# A helical minibinder against a RelE/StbE family toxin

The starting design was a 72-residue minibinder whose second helix lay along the target, a type II toxin-antitoxin system mRNA interferase toxin of the RelE/StbE family from Paracoccaceae. Every structure and binding outcome described here was computed rather than measured.

Target sequence: MPSARPDWTDEARQDLAAIIAYIAADNPAAADAFLDRIIDRTDSLPHHPHAFRKGRLPGTREMVLHPHYILVYAPRADGILILRLLHSARNWP

Starting binder: DDDDDAAEAFLAALLAIVLEARRILKFARDPPDDDPEGRREIRKALYALYVQFRLVIYEFENRRERERRERR

The predicted pose of the binder on its target:
């Protein structure tokens, strides 16, 4: 069963861009490192789609990327869909 | 056919990103020593653009890999 790399919703892409830009404003090296780590962590999801805790919404799961950042994704028959990247203290949905 | 249209759309998106990066770099080639707010804004713009670029390439690679599996 092939494990395709994750797809990102438009909203998830915007979330990631905003977070990385925020960090990079003061610390470009930290922004680079976090972006690379996020890509590496998300590339591992298709191998273990159910490894992380169930999310707030039915059908979703949440992976902690950093104490302040959570990735929300949905496992599907055809792979992983990344839905949002959230600051952990934010109200969502 | 449909695959060619998708590749064309991907390349158009890449071109738009490259042109925006070039516009930003015009203003950021040597950030001024005495304008830290300007420097911060340029970094934010470049990193937002860079993330979009990484994800466009990522989606293209994912689509090409899916196409390879379908041909087998």

Binder Arg40, Arg43 and Lys44 gathered around target Ala25. The middle of the helix covered a largely hydrophobic surface including target Trp8, Leu16, Ile20 and Leu35, and the far end met target Arg5 and Asp7. Mutations always refer to the binder, and each variant was built on the running best and compared with it.

## The contact helix and the helix before it

The first variant was Y47A+Y58R. Binder Tyr47 had touched target Ile20, Ala24, Pro28 and Ala31 and hydrogen-bonded to Asp32, while Tyr58 had rested on target Arg5, Pro6 and Trp8 and hydrogen-bonded to Asp43. Predicted binding was improved, and the pair became the running best. The new Ala47 sat against target Ile20 and Ala21, and Arg58 formed a salt bridge with target Asp43, despite the like charge of target Arg5 nearby. Either the closer fit or the charge pair could have been responsible.

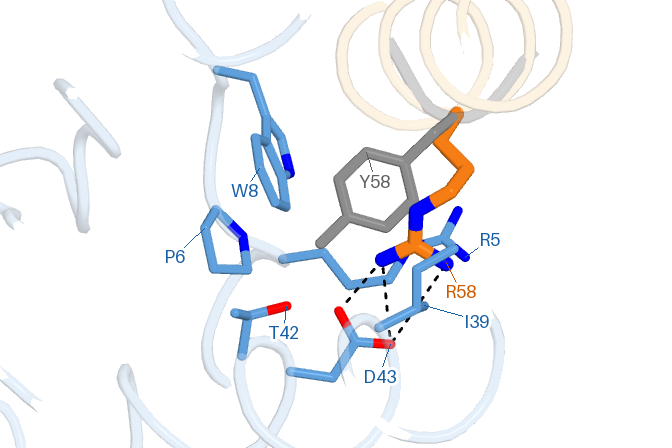
Y58R beside target Arg5, Trp8, Ile39 and Asp43, with the old side chain gray, the new one orange and target residues blue. These views use one predicted model apiece and draw its polar contacts as dashes; a bond that most other predictions lack is treated as absent in the text.

A16G removed a methyl group from a helix 1 position that had no lasting contact with the target. Predicted binding was unchanged, so alanine stayed. Glycine made no contact either, and its usual cost to helix stability was not evident.

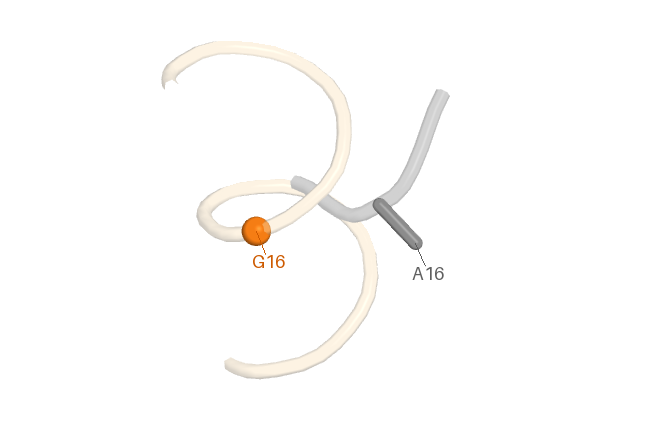
A16G, with no target residue near enough to draw.

In L25Y+A47V, binder Leu25 had only grazed target Pro28, and Ala47 had lain against target Ile20 and Ala21. The calculation disfavored the pair, which was dropped. Tyr25 found no steady partner, while Val47 added a contact with target Ala24. This variant alone could not show which mutation did the harm.

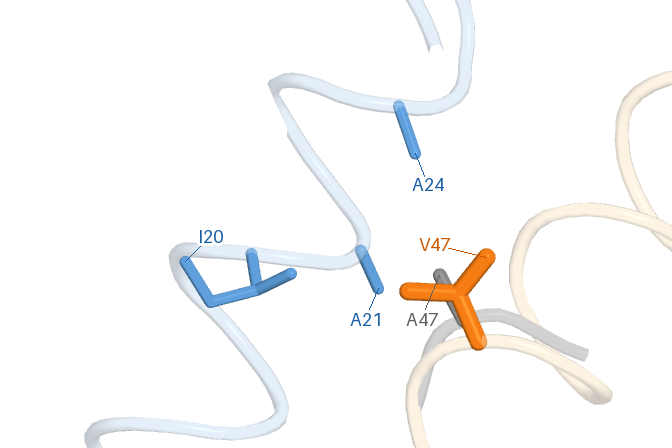
A47V with target Ile20, Ala21 and Ala24.

## The flanks of the interface

K44R exchanged one positive side chain for another where the binder leaned on target Ala21 and Ala25. The calculation had no real preference, and lysine remained. Arginine touched the same alanines, probably because both residues offer a similar aliphatic stem.

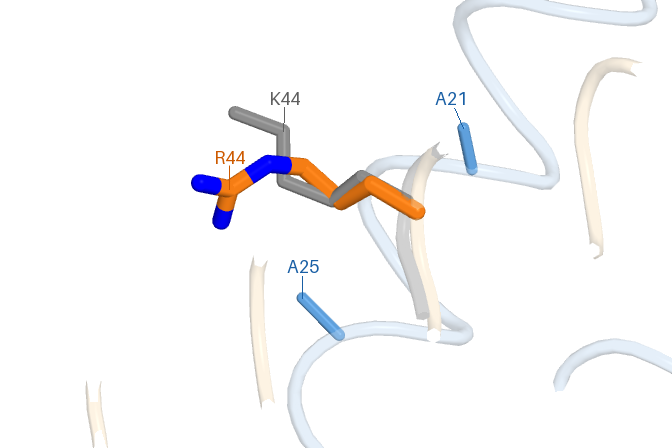
K44R beside target Ala21 and Ala25.

At the opposite end, R69L replaced an arginine that by then lay against target Met1. The variant was about level by the score and was not kept. Leucine gave up the contact, suggesting that touching this chain terminus was worth little.

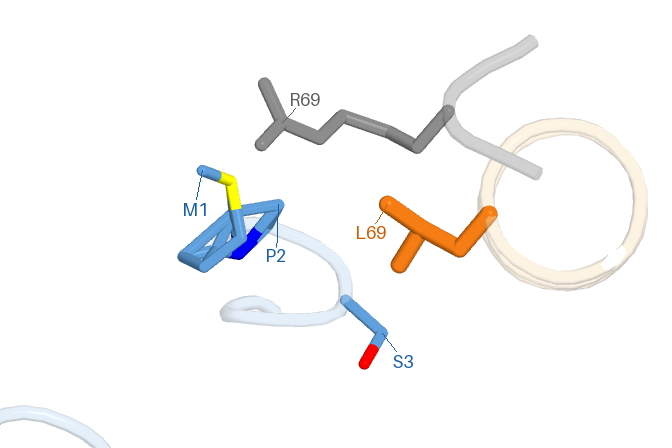
R69L near target Met1, Pro2 and Ser3.

E61R reversed the charge of a glutamate that had formed a salt bridge with target Arg5. Predicted binding hardly moved, and Glu61 was retained. Arg61 lay alongside target Arg5, binder Asn62 also packed against it, and binder Glu65 took over the salt bridge. That spare acid one helical turn away may have cushioned the reversal.

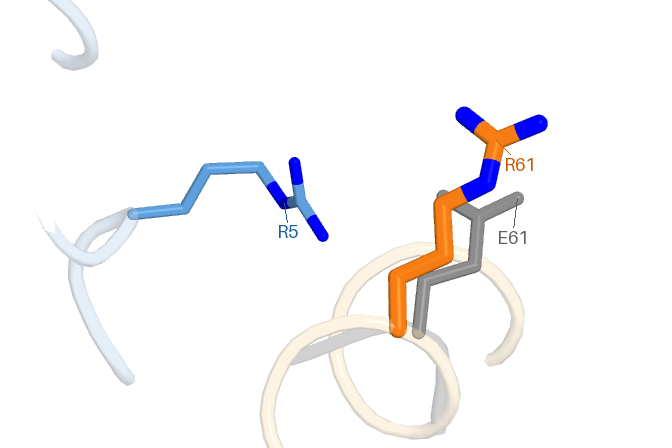
E61R and target Arg5.

## The surfaces around target Trp8 and Ala24

L55K+N62D altered a leucine nestled against target Trp8 and Arg13 and an asparagine hydrogen-bonded to target Arg5 and to the backbone of Arg5 and Pro6. Predicted binding was far weaker, and the variant was rejected. No reliable binding arrangement emerged, so new contacts could not be read. Lysine would put a charge on a hydrophobic patch beside an arginine, and aspartate lacks asparagine's hydrogen-bond donor; either might have been costly.

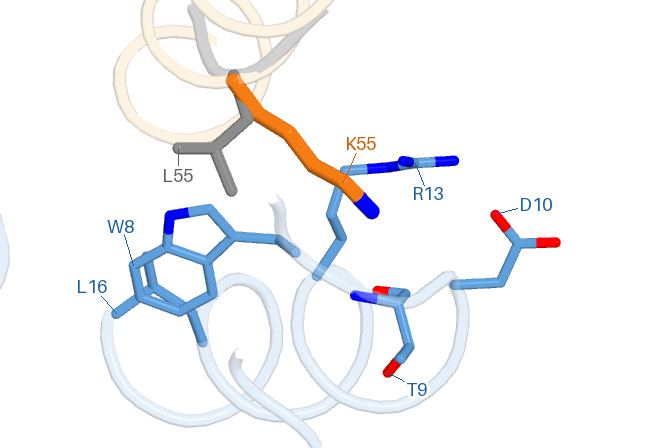
L55K overlaid on the earlier design's pose, with target Trp8, Arg13 and Leu16.

R43V shortened an arginine that had hydrogen-bonded to the backbone of target Ala25 and touched Ala25 and Pro28. The result was inferior by the score, so Arg43 stayed. Valine reached only target Ala24, and a salt bridge from binder Arg22 to target Asp32 also disappeared. Backbone carbonyls at a helix end welcome a positive hydrogen-bond donor, which likely explained the preference for arginine.

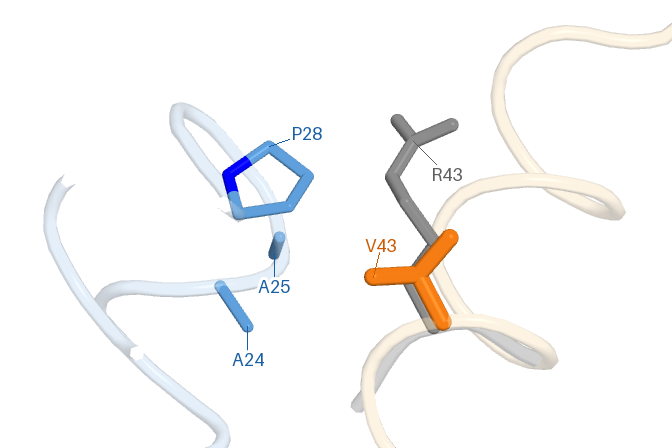
R43V with target Ala24, Ala25 and Pro28.

A47V then appeared alone, enlarging the alanine that faced target Ile20 and Ala21. Predicted binding was reduced, and the mutation was discarded. Valine again added target Ala24, but binder Arg43 lost target Pro28, and the contacts of binder Arg22 and Arg69 lapsed. The branched side chain may have nudged the helices out of their best fit, and it could account for the earlier L25Y+A47V result.

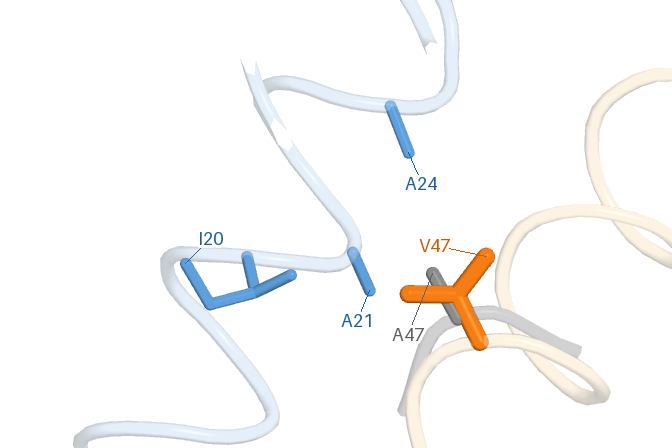
A47V on its own, facing target Ile20, Ala21 and Ala24.

## The target's N-terminal loop and the binder's first helix

E59N replaced a glutamate that had made a salt bridge with target Arg13. The calculation favored the variant, making it the running best. Asn59 packed against target Asp7 and hydrogen-bonded to the backbone of Trp8, while binder Val56 gained contact with target Arg13. A short neutral amide probably suited this spot because it could bond to the main chain without putting a negative charge near target Asp7.

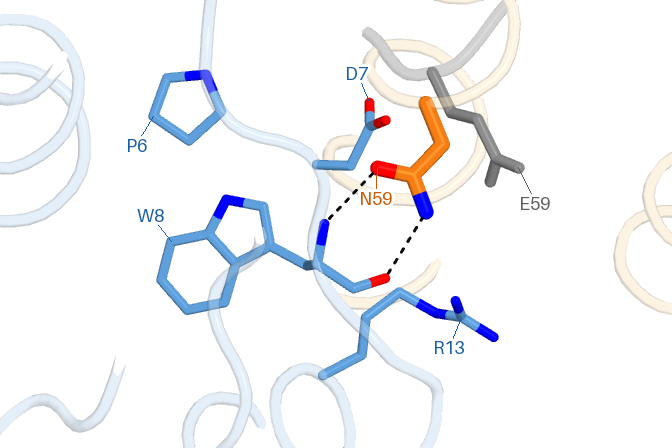
E59N among target Pro6, Asp7, Trp8 and Arg13.

L55H+R58K+N59F changed the leucine on target Trp8 and Arg13, the arginine paired with target Asp43, and the asparagine just introduced. This combination was strongly disfavored by the calculation and abandoned. The complex could not be modelled with confidence. Histidine is more polar than leucine, lysine is shorter than arginine, and a phenyl ring cannot replace the amide's hydrogen bond, but their effects could not be separated.

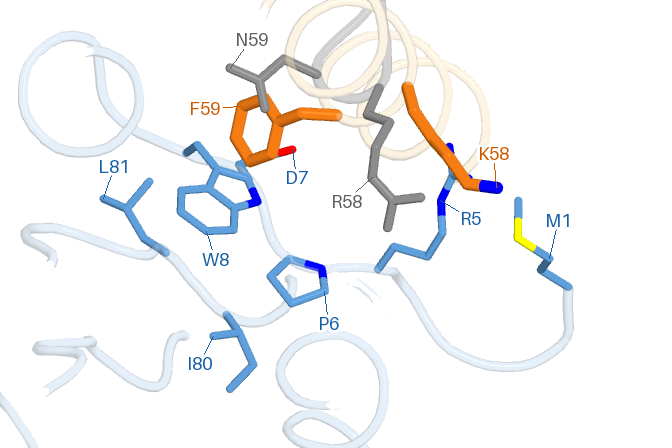
R58K and N59F superimposed on the earlier design's pose, near target Arg5, Pro6, Asp7 and Trp8.

A9E+V18A+L25Q involved helix 1 residues that were not steadily touching the target. Predicted binding was essentially unchanged, and none was adopted. Gln25 merely brushed target Asp32, the other two stayed clear, and binder Arg66 lost a salt bridge to target Asp78. These positions appeared to contribute little.

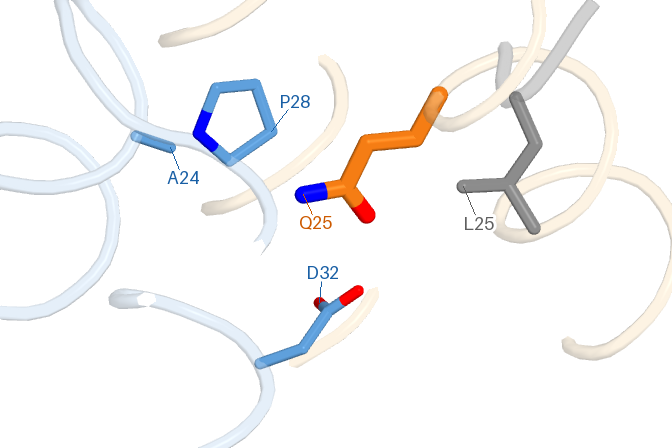
L25Q near target Ala24, Pro28 and Asp32, with the old binder laid onto the new pose.

## The hydrophobic center and its polar borders

In V51A+V56Q+R72Q, binder Val51 had sat among target Leu16, Ala17, Ile20 and Leu35, Val56 had touched target Arg13, and Arg72 had been free. The variant was far inferior by the score and was set aside. Its placement on the target was uncertain. Shrinking Val51 would leave a gap in the hydrophobic center, a plausible cause, though that mutation was not isolated.

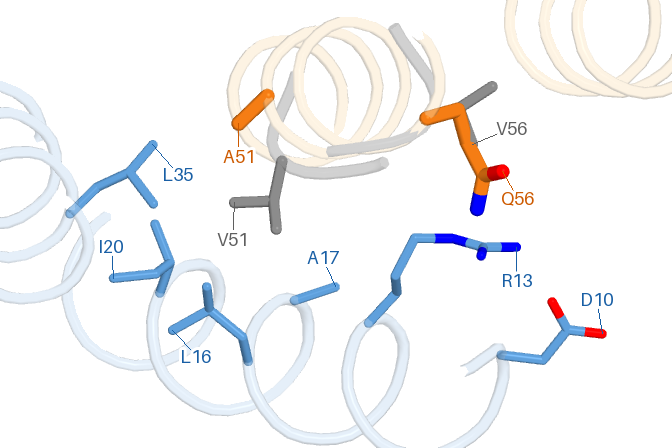
V51A and V56Q overlaid on the earlier design's pose, with target Arg13, Leu16, Ala17, Ile20 and Leu35.

R43K+N59S+R66E spanned the interface. Binder Arg43 had bonded to the backbone of target Ala24 and Ala25, Asn59 to that of target Trp8, and Arg66 had formed salt bridges with target Asp7 and Asp78. Predicted binding fell sharply, leaving the running best in place. Again there was no trustworthy pose. Glu66 would face acidic residues, and the shorter lysine and serine might miss their backbone partners; any of these could have contributed.

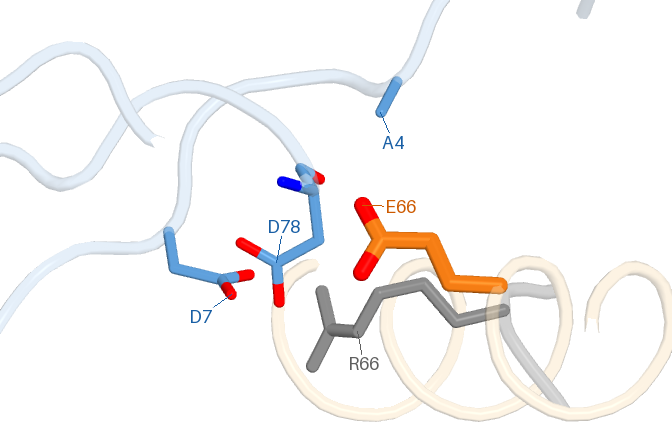
R66E placed on the earlier design's pose, beside target Ala4, Asp7 and Asp78.

## The edge and outer face of helix 2

Y50L+R64I+R71A replaced a tyrosine resting on target Leu35 and two arginines with no stable target contact. Predicted binding was stronger, and all three mutations were carried forward. None of the new residues held a contact, and binder Arg54 and Arg66 lost their packing on target Leu35 and salt bridge to target Asp78, respectively. The contacts did not explain the gain.

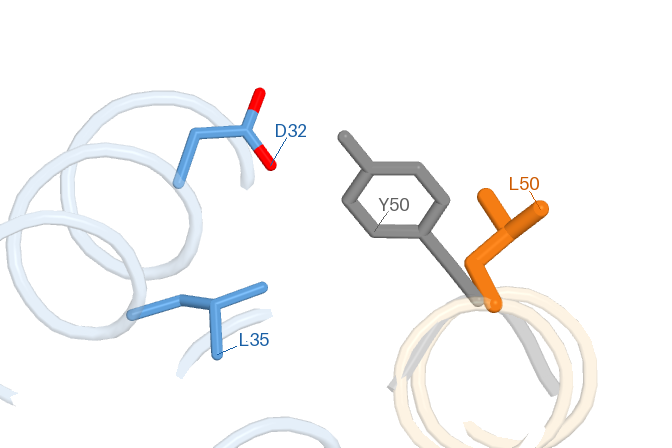
Y50L near target Asp32 and Leu35.

V56Q+E65R changed the valine against target Arg13 and a glutamate that then had no steady partner. Predicted binding was weaker, so neither was kept. Gln56 still touched target Arg13, whereas Arg65 brought positive charge close to target Arg5. Repulsion was a possible cause, although arginine had been tolerated at binder position 61 when Glu65 was there to compensate.

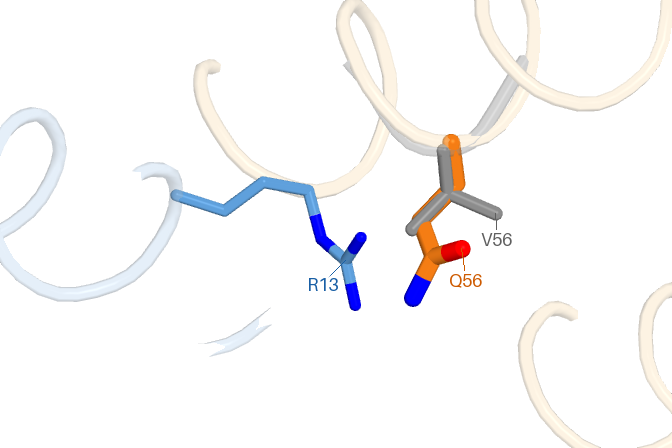
V56Q beside target Arg13.

E67A removed a charge from a helix 2 position with no persistent target contact. It was superior by the score and became the running best. Alanine made no contact either, so any benefit was presumably indirect, perhaps through its tendency to form helix.

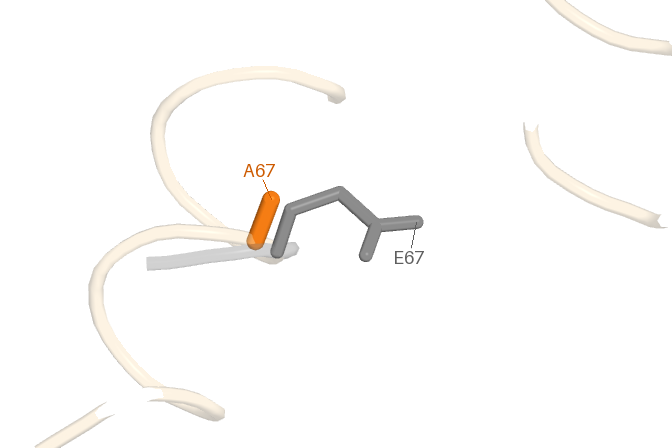
E67A, with no target residue within drawing range.

## The interface as a whole

The best design overall carried Y47A+Y50L+Y58R+E59N+R64I+E67A+R71A. Its interface was modelled with confidence, and its predicted binding was much stronger than that of the start.

Final binder: DDDDDAAEAFLAALLAIVLEARRILKFARDPPDDDPEGRREIRKALAALLVQFRLVIRNFENRIERARREAR

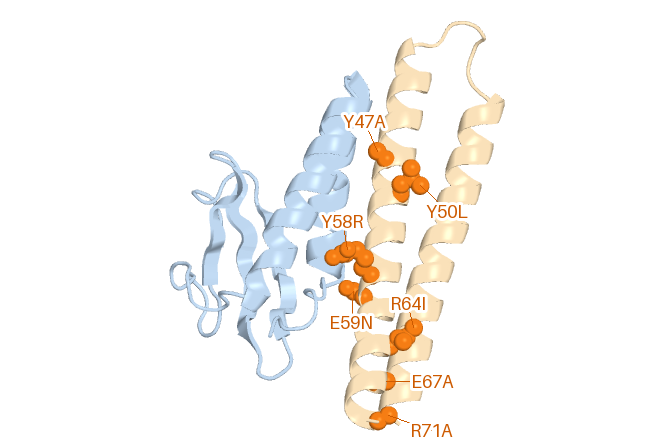
The final complex, with the target pale blue, the binder pale orange and side chains that differ from the start shown as orange spheres.

The predictions favored a helix with a hydrophobic middle, where binder Val51 met target Leu16, Ala17, Ile20 and Leu35, and Leu55 met target Trp8. Alanine was preferred to valine at binder position 47. Hydrogen bonds to the target backbone held both ends, from binder Arg43 to target Ala25 and from binder Asn59 and Asn62 to the N-terminal loop. Binder arginines at 40, 54, 58 and 66 paired with target Asp26, Asp36, Asp43 and Asp7, respectively, and an acid at binder position 61 or 65 answered target Arg5.

The calculations argued against valine at binder position 43 and a return to glutamate at 59. On the less direct evidence of combined mutations, they also advised against shrinking 51, making 55 polar, placing an acid at 62 or 66, or adding more positive charge near target Arg5.